# Mutating an antibody Fv against a DUF2188 protein

The target is a DUF2188 domain-containing protein from the Burkholderia cepacia complex.

Target sequence: MDHDSFRVGDHEYRFNAVPLTDGGWTTSIVHIDHGKFPPNEQRVDGSKRFATEDDARAHAEVMAHDLAKRQLDETHE

Starting Fv, numbered sequentially along VH and along VL: VH: EVQLVESGGGLIQPGGSLRLSCSASEFTFSDYYMTWVRQAPGKGLEWVSIILIAGKTYYADSVKGRFSISRDDSRNTLYLQMNSLRAEDTAVYYCARLEFTFKFEDLNFDMEIWGQGTMVTVSS VL: QSALTQPPSASGSPGQSVTISCTGTRSDVRDDLNVSWYQQHPGKAPKLIISETSKRPSGVPARFSGSKSGNRASLTVSGLQTEDEADYYCSSFVYDNFRLVFGTGTKVTVL

Predicted structure:
């Protein structure tokens, strides 16, 4: 298990806190589908602002797990 | 069936230490956020601590610096290390499995599965 | 300083309705309140009865309903039955410092 990412089958989710120019932090997820050639990479940004990097990273983790759950629900494997 | 079983409670003097365990069965433990909740005799529920899937931890102000939550995913076990215990820590301690809800980025957590609780008494 | 305040008690006769409030009064509680409700019988662990302010988990009787307006959420128990005599707690997530909080609790008595 990696602090900043996890993998479910062919799908990799990297979650991060991103600093804002006016202060604070927001969330960003990079979803990589390794089942495609070349691998399909998409970025999903959160809309909430957090006071600390730690809080933003914790929320980004939840957001990544939500994306993974929705991806898993769409599969028939 | 899905189950959580707490253990490790008992009688301890102020300033002492205890380690609580929460044994999980019949679900993939590593997929879930986990929490500790306590209840003093005759009082309401008080959130104690949460541990995230990647291992980040957060604490109620009343226990910061004294309590440490941890998980061992290979043993399906949640822990609460309690140090520098005080009389106000006397309570039944529950572990609970969390399910998050995240519609429109509106995060909340449900404590869907609870253990039976283990009693901690801090008294001279 | 509880972030969520509930009345300490409520009561009703069988067949009546009881409504319990849960009010976010601290500045660190979110403006658009989203709560879960828990029922606790004496000597037992709490049980989730309302999720996402108004959704009933499977197996929870339809007489339990939840709603919200602003910083106030409500649990209504209609058609009150003797087994509804219990303690009730709201709970919510607080974004600042990734915390969970419980309401102060309400003891419901069936007369």
């Amino acid at each position: 298990m990696d602090h900043d990412s996890f993998r479910v089958g062919d799908h990799e989710y990297r979650f991060n806190a991103v600093p804002l120019t006016d202060g604070g932090w927001t969330t960003s997820i990079v979803h990589i589908d390794h089942g495609k050639f070349p691998p399909n990479e998409q970025r999903v940004d959160g809309s909430k602002r957090f006071a600390t990097e730690d809080d933003a990273r914790a929320h980004a983790e939840v957001m990544a797990h939500d994306l993974a759950k929705r991806q898993l629900d769409e599969t028939h494997e | 069936e899905v189950q959580l079983v707490e253990s490790g409670g008992g009688l301890i003097q102020p300033g002492g230490s205890l380690r609580l365990s929460c044994s999980a069965s019949e679900f993939t433990f590593s997929d879930y956020y986990m929490t500790w909740v306590r209840q003093a005799p005759g009082k309401g529920l008080e959130w104690v601590s949460i541990i995230l899937i990647a291992g980040k931890t957060y604490y109620a102000d009343s226990v910061k610096g004294r309590f440490s939550i941890s998980r061992d995913d290979s043993r399906n076990t949640l822990y609460l290390q309690m140090n520098s215990l005080r009389a106000e820590d006397t309570a039944v301690y529950y572990c609970a499995r969390l399910e998050f809800t995240f519609k429109f980025e509106d995060l909340n957590f449900d404590m869907e599965i609870w253990g039976q609780g283990t009693m901690v008494t801090v008294s001279s | 300083q509880s972030a969520l305040t509930q009345p300490p008690s409520a009561s009703g006769s069988p067949g009546q309705s009881v409504t319990i409030s849960c009010t976010g009064t601290r500045s660190d509680v979110r403006d658009d309140l989203n709560v879960s409700w828990y029922q606790q019988h004496p000597g037992k662990a709490p049980k989730l009865i309302i999720s996402e302010t108004s959704k009933r988990p499977s197996g929870v009787p339809a007489r339990f309903s939840g709603s919200k307006s602003g910083n106030r959420a409500s649990l209504t128990v209609s058609g009150l039955q003797t087994e509804d005599e219990a303690d009730y707690y709201c709970s919510s997530f607080v974004y600042d410092n990734f915390r969970l909080v419980f309401g102060t609790g309400t003891k419901v008595t069936v007369l």

Nothing here was measured: the structures and all effects on binding are a model's predictions.

## 1. VH F100->Y + VL Y95->D

The predicted effect of VH F100->Y + VL Y95->D on binding, judged against the starting design, was a large reduction. In CDR-H3, VH F100 had lain against the target's helical V62, H65, D66 and K69. Tyrosine hydrogen-bonded to the backbone of H65 and D66 but kept its packing only on V62 and D66. In CDR-L3, VL D95 replaced packing on target K48 with a salt bridge. The new polar contacts may not have repaid the lost packing, though neither mutation was tested alone.

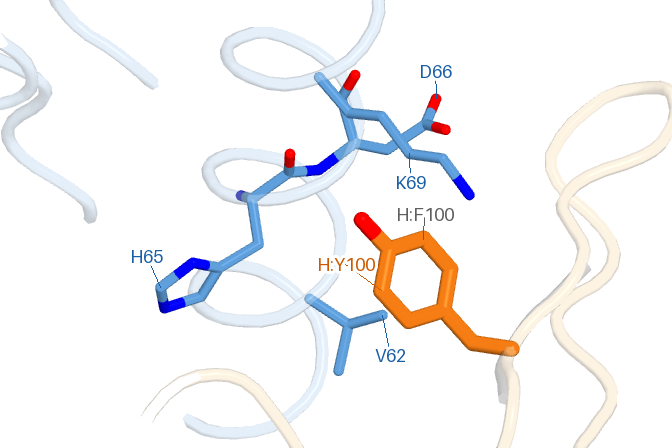
VH F100->Y beside target V62, H65, D66 and K69, with the old side chain gray, the new one orange and target residues blue. These views use one predicted model apiece and draw its polar contacts as dashes; the description keeps to bonds found in a majority of the models.

## 2. VH F102->Y

Introducing VH F102->Y left the predicted affinity about unchanged. This CDR-H3 residue packed on target M63 and D66 with either ring. Tyrosine added a hydrogen bond to target H59 and a backbone one to R70, without evident benefit, and the starting design remained the running best.

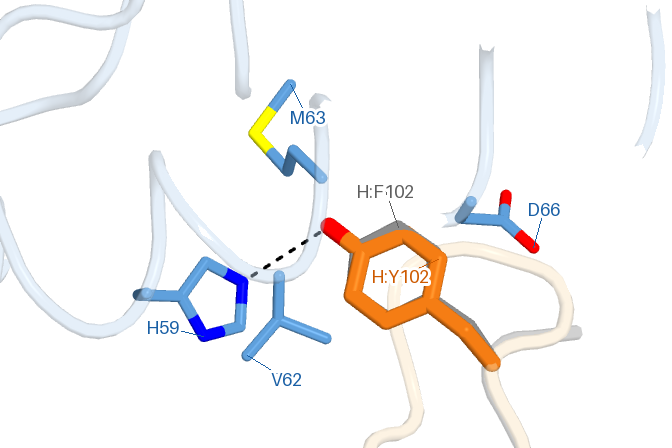
VH F102->Y with target H59, V62, M63 and D66.

## 3. VH F102->V

VH F102->V yielded a tighter binder in the prediction and became the running best. Valine kept the packing on target M63 and D66, so those contacts needed no ring. Its backbone hydrogen-bonded to target R70, and VH L107 now reached M63. The loop may have settled better, but the R70 bond alone cannot explain the gain, since tyrosine had made it too.

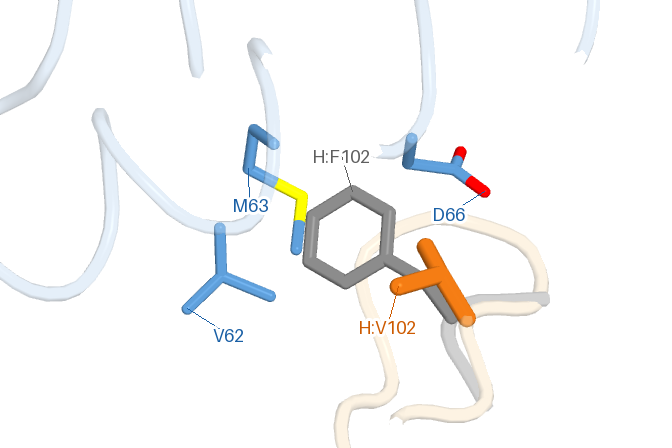
VH F102->V with target V62, M63 and D66.

## 4. VH Y58->H

VH Y58->H was flagged as likely to bind far more loosely than the running best. In CDR-H2, the tyrosine had packed on target A58 and hydrogen-bonded to the backbone of D54. The mutant could not be placed reliably on the target, so its contacts are unknown. A smaller, more polar ring may cover the alanine's methyl group poorly.

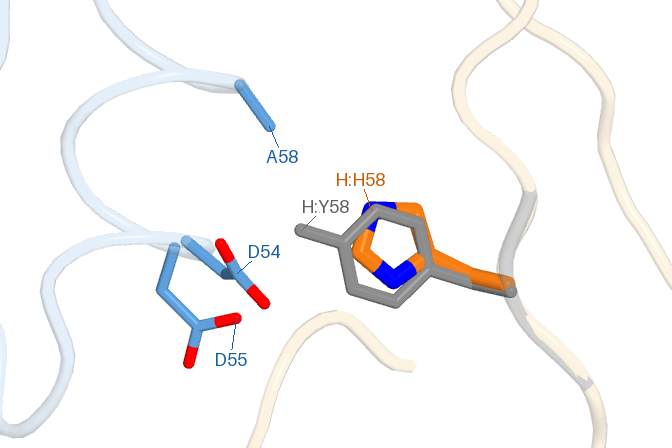
VH Y58->H, laid onto the earlier design's pose, with target D54, D55 and A58.

## 5. VH Y33->R

As a variant of the running best, VH Y33->R was a much weaker predicted binder. The CDR-H1 tyrosine had hydrogen-bonded to target E61 and packed on E61 and V62. Arginine kept V62 but formed its salt bridge with target D66, while VH L52 and I53 lost their hold on E61. The long, charged side chain seems to have gained a partner at the expense of CDR-H2's fit.

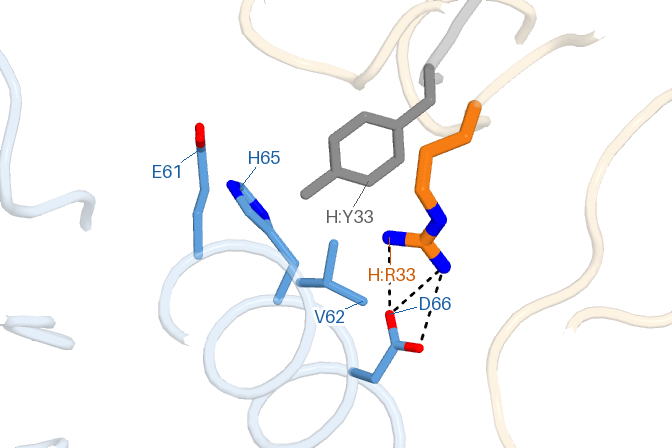
VH Y33->R with target E61, V62, H65 and D66.

## 6. VH L107->F + VH F109->Y + VL Y95->S

The computed effect of VH L107->F + VH F109->Y + VL Y95->S was a large drop in binding. VH L107 had packed on target V62 and M63, VH F109 had grazed V62, and VL Y95 had rested on K48, F50 and H59. No dependable pose emerged for the mutant, so the contacts cannot show which mutation did the harm.

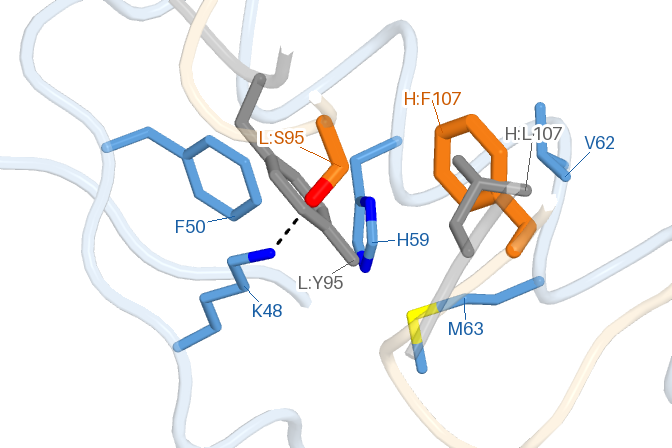
VH L107->F and VL Y95->S with target K48, F50, H59, V62 and M63.

## 7. VH L107->I + VL Y95->E

Introducing VH L107->I + VL Y95->E increased the predicted affinity, and both were carried forward. Isoleucine kept target V62 and exchanged M63 for H59. Glutamate gave up the tyrosine's packing for a salt bridge with target K48, while VH E105 gained packing on K48 and a backbone hydrogen bond to H59. An acid plausibly suits this loop lysine, but the credit belongs to the pair: aspartate had made the same bridge in mutant 1, which fared badly.

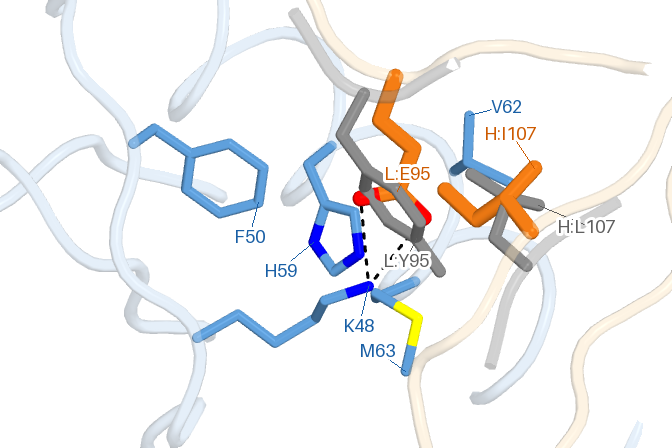
VL Y95->E and VH L107->I with target K48, F50, H59, V62 and M63.

## 8. VH F100->L + VH I107->M + VL E95->S

VH F100->L + VH I107->M + VL E95->S gave a far looser binder in the model. Leucine lost target H65 and K69, and serine reduced the K48 salt bridge to a hydrogen bond. Methionine added packing on target M63, but VH Y33 and I53 let go of E61. The losses probably outweighed that addition.

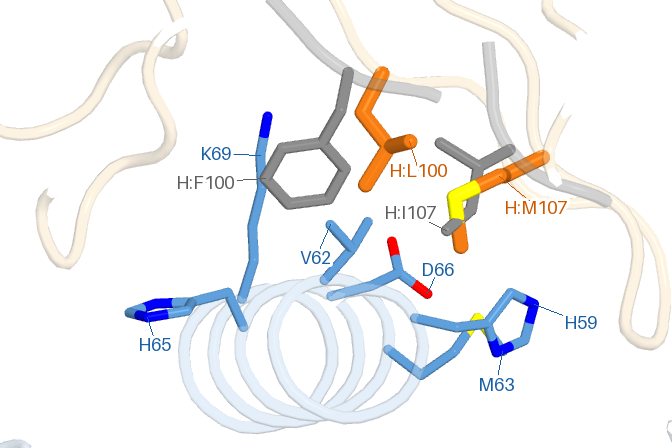
VH F100->L and VH I107->M with target H59, V62, M63, H65, D66 and K69.

## 9. VH Y58->V + VH F100->L

The prediction marked VH Y58->V + VH F100->L as far looser than the running best. VH Y58 had touched target D54, D55 and A58, whereas valine made no lasting contact. Leucine held only target V62, and VH Y33 and I53 again lost E61. Both replacements were apparently too short to cover what the rings had covered, though their costs cannot be separated.

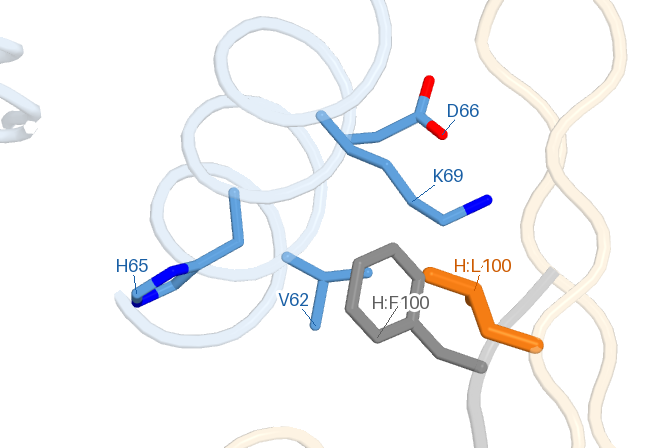
VH F100->L with target V62, H65, D66 and K69.

## 10. VH F100->T + VH E105->H

Relative to the running best, VH F100->T + VH E105->H was expected to bind much more weakly. Threonine retained only target V62. VH E105, in CDR-H3, had packed along the target's G46–K48 loop and hydrogen-bonded to both the side chain and backbone of S47. Histidine lost those bonds and merely brushed K48, H59 and M63. A carboxylate is probably the better acceptor for this loop, but the helix contacts shrank at the same time.

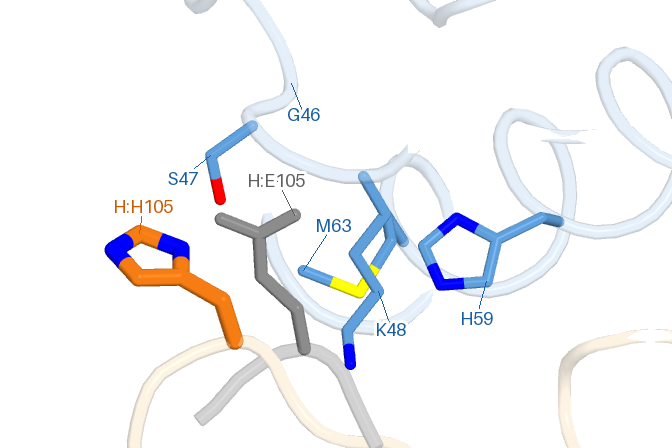
VH E105->H with target G46, S47, K48, H59 and M63.

## 11. VH Y33->F + VH V102->A + VH E105->A

The modelled effect of VH Y33->F + VH V102->A + VH E105->A was a large reduction in binding. Phenylalanine lost the hydrogen bond to target E61 but kept the packing and added H65. The alanines hardly reached the target, giving up M63 and the S47 bonds, and VH D106 lost its salt bridge with target K48. The two truncations are the likelier cause, though neither was isolated.

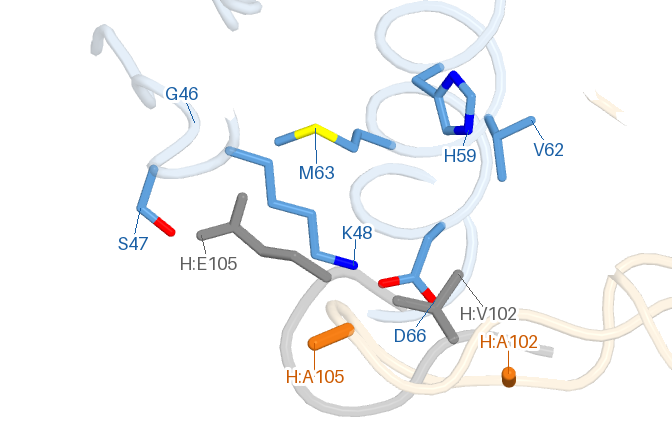
VH E105->A and VH V102->A with target G46, S47, K48, H59, V62, M63 and D66.

## 12. VH Y33->L

Introducing VH Y33->L made no clear difference to the predicted affinity, and tyrosine stayed. Leucine lost target E61 and only skimmed V62, while VL F93 and E95 gained packing on target H59. Those gains may have compensated. Either way, the tyrosine's hydrogen bond appeared dispensable, and an uncharged side chain was tolerated where arginine had not been.

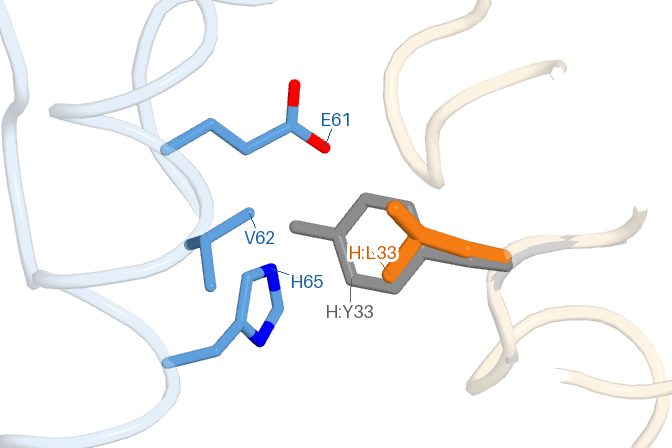
VH Y33->L with target E61, V62 and H65.

## 13. VH F109->L

VH F109->L, applied to the running best, yielded a far looser predicted binder. The phenylalanine had only grazed target V62 and leucine had no persistent contact, so direct contacts do not explain the drop. Elsewhere, VH Y33 lost its hydrogen bond to target E61 and VL N97 its backbone bond to D55. The ring may support the binder's own loops.

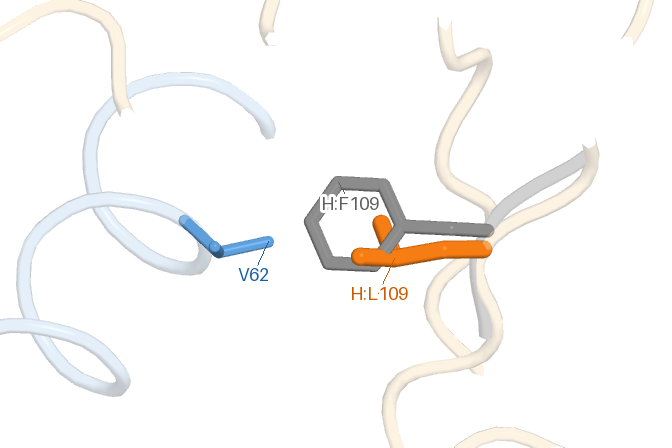
VH F109->L with target V62.

## 14. VH V102->I

VH V102->I was flagged as likely to bind about as well as the running best, and was not kept. Isoleucine added target V62 to the packing on M63 and D66, while VH F100 lost K69. The extra carbon seems to have redistributed the packing without improving it.

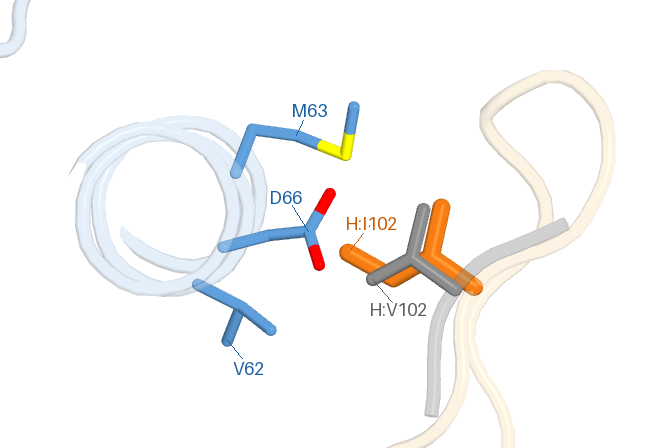
VH V102->I with target V62, M63 and D66.

## 15. VH V102->Y

As a variant of the running best, VH V102->Y was about equally effective in the prediction, so valine remained. Tyrosine kept target M63 and D66 and both packed on and hydrogen-bonded to H59, while VH E105 lost its own bond to H59. Tyrosine had now matched phenylalanine in one background and valine in another, which argues against a simple size rule here.

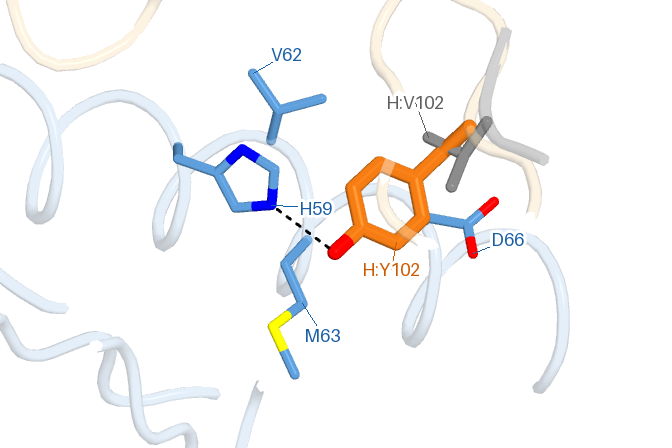
VH V102->Y with target H59, V62, M63 and D66.

## 16. VH Y33->F + VH A54->S + VH Y58->F

The predicted effect of VH Y33->F + VH A54->S + VH Y58->F was an improvement, and this mutant became the running best. VH F33 still packed on target E61 and V62. VH S54, in CDR-H2, lost alanine's contact with target H3 but kept the backbone bond to E61 and added one from its hydroxyl. VH F58 gave up the hydrogen bonds to target D54 and D55 and packed on D54 and A58. Serine may have taken over as E61's donor while the rings preserved the packing, but no single mutation can be credited.

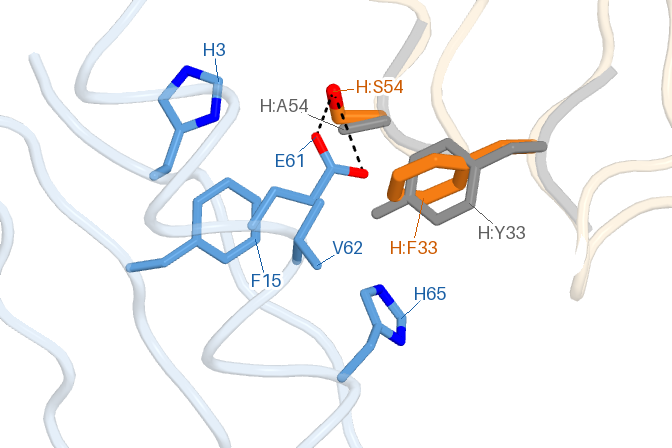
VH A54->S and VH Y33->F with target H3, F15, E61, V62 and H65.

## 17. VL F98->H

Introducing VL F98->H decreased the predicted affinity, and phenylalanine was retained. This CDR-L3 ring had packed on target A58, H59 and V62. Histidine packed on D55 and A58 and hydrogen-bonded to the backbone of H59, but lost V62. VH F100 and V102 also lost backbone bonds to target K69 and R70. A polar ring probably suits this largely nonpolar patch less well.

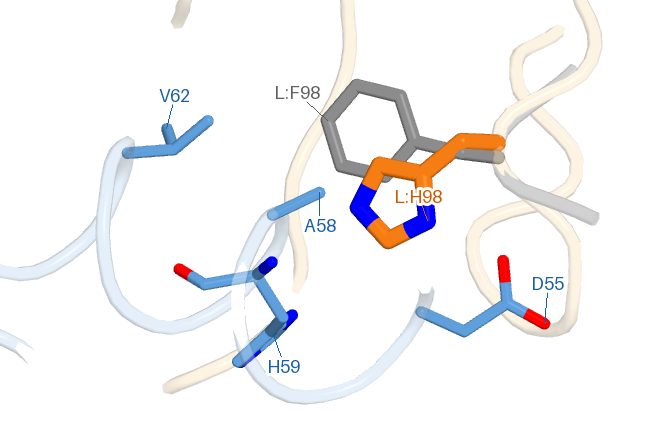
VL F98->H with target D55, A58, H59 and V62.

## The best design and what the target wants

Mutant 16 was the best overall, with a confidently modelled interface and far better predicted binding than the start. It carried VH Y33->F + VH A54->S + VH Y58->F + VH F102->V + VH L107->I + VL Y95->E.

Final sequence: VH: EVQLVESGGGLIQPGGSLRLSCSASEFTFSDYFMTWVRQAPGKGLEWVSIILISGKTFYADSVKGRFSISRDDSRNTLYLQMNSLRAEDTAVYYCARLEFTVKFEDINFDMEIWGQGTMVTVSS VL: QSALTQPPSASGSPGQSVTISCTGTRSDVRDDLNVSWYQQHPGKAPKLIISETSKRPSGVPARFSGSKSGNRASLTVSGLQTEDEADYYCSSFVEDNFRLVFGTGTKVTVL

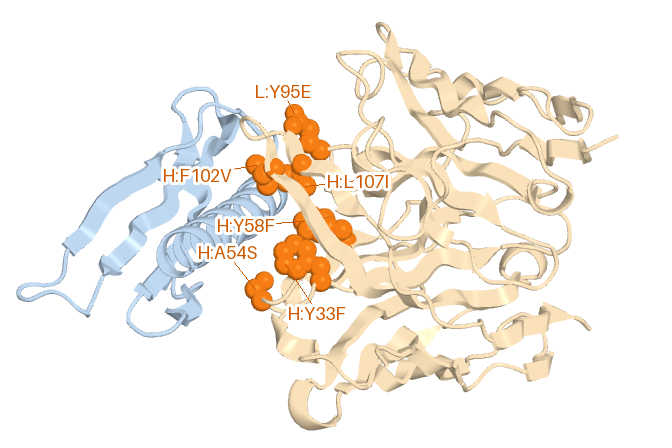
The whole final complex, with the target pale blue, the binder pale orange and side chains that differ from the start as orange spheres.

The predictions favored nonpolar cover along the target's helical surface: phenylalanine or tyrosine at VH 58 over A58, phenylalanine at VL 98 over A58, H59 and V62, and isoleucine at VH 107 against H59, V62 and M63. They also favored phenylalanine at VH 100, spanning V62 to K69, although its replacements all came with other mutations. VH 33 accepted uncharged hydrophobic residues, and VH 102 accepted valine, isoleucine or tyrosine.

Polar groups were favored at particular sites, on evidence from combined mutations: serine at VH 54 for target E61, and glutamates at VH 105 and VL 95 for the loop bearing S47 and K48.

The predictions argued against arginine at VH 33, histidine at VH 58 or VL 98, and leucine in place of VH F109, despite that ring's slight contact. Combinations that shortened VH 100 or VH 105 also fared poorly, and a new hydrogen bond or salt bridge was no assurance of better predicted binding when existing packing was lost.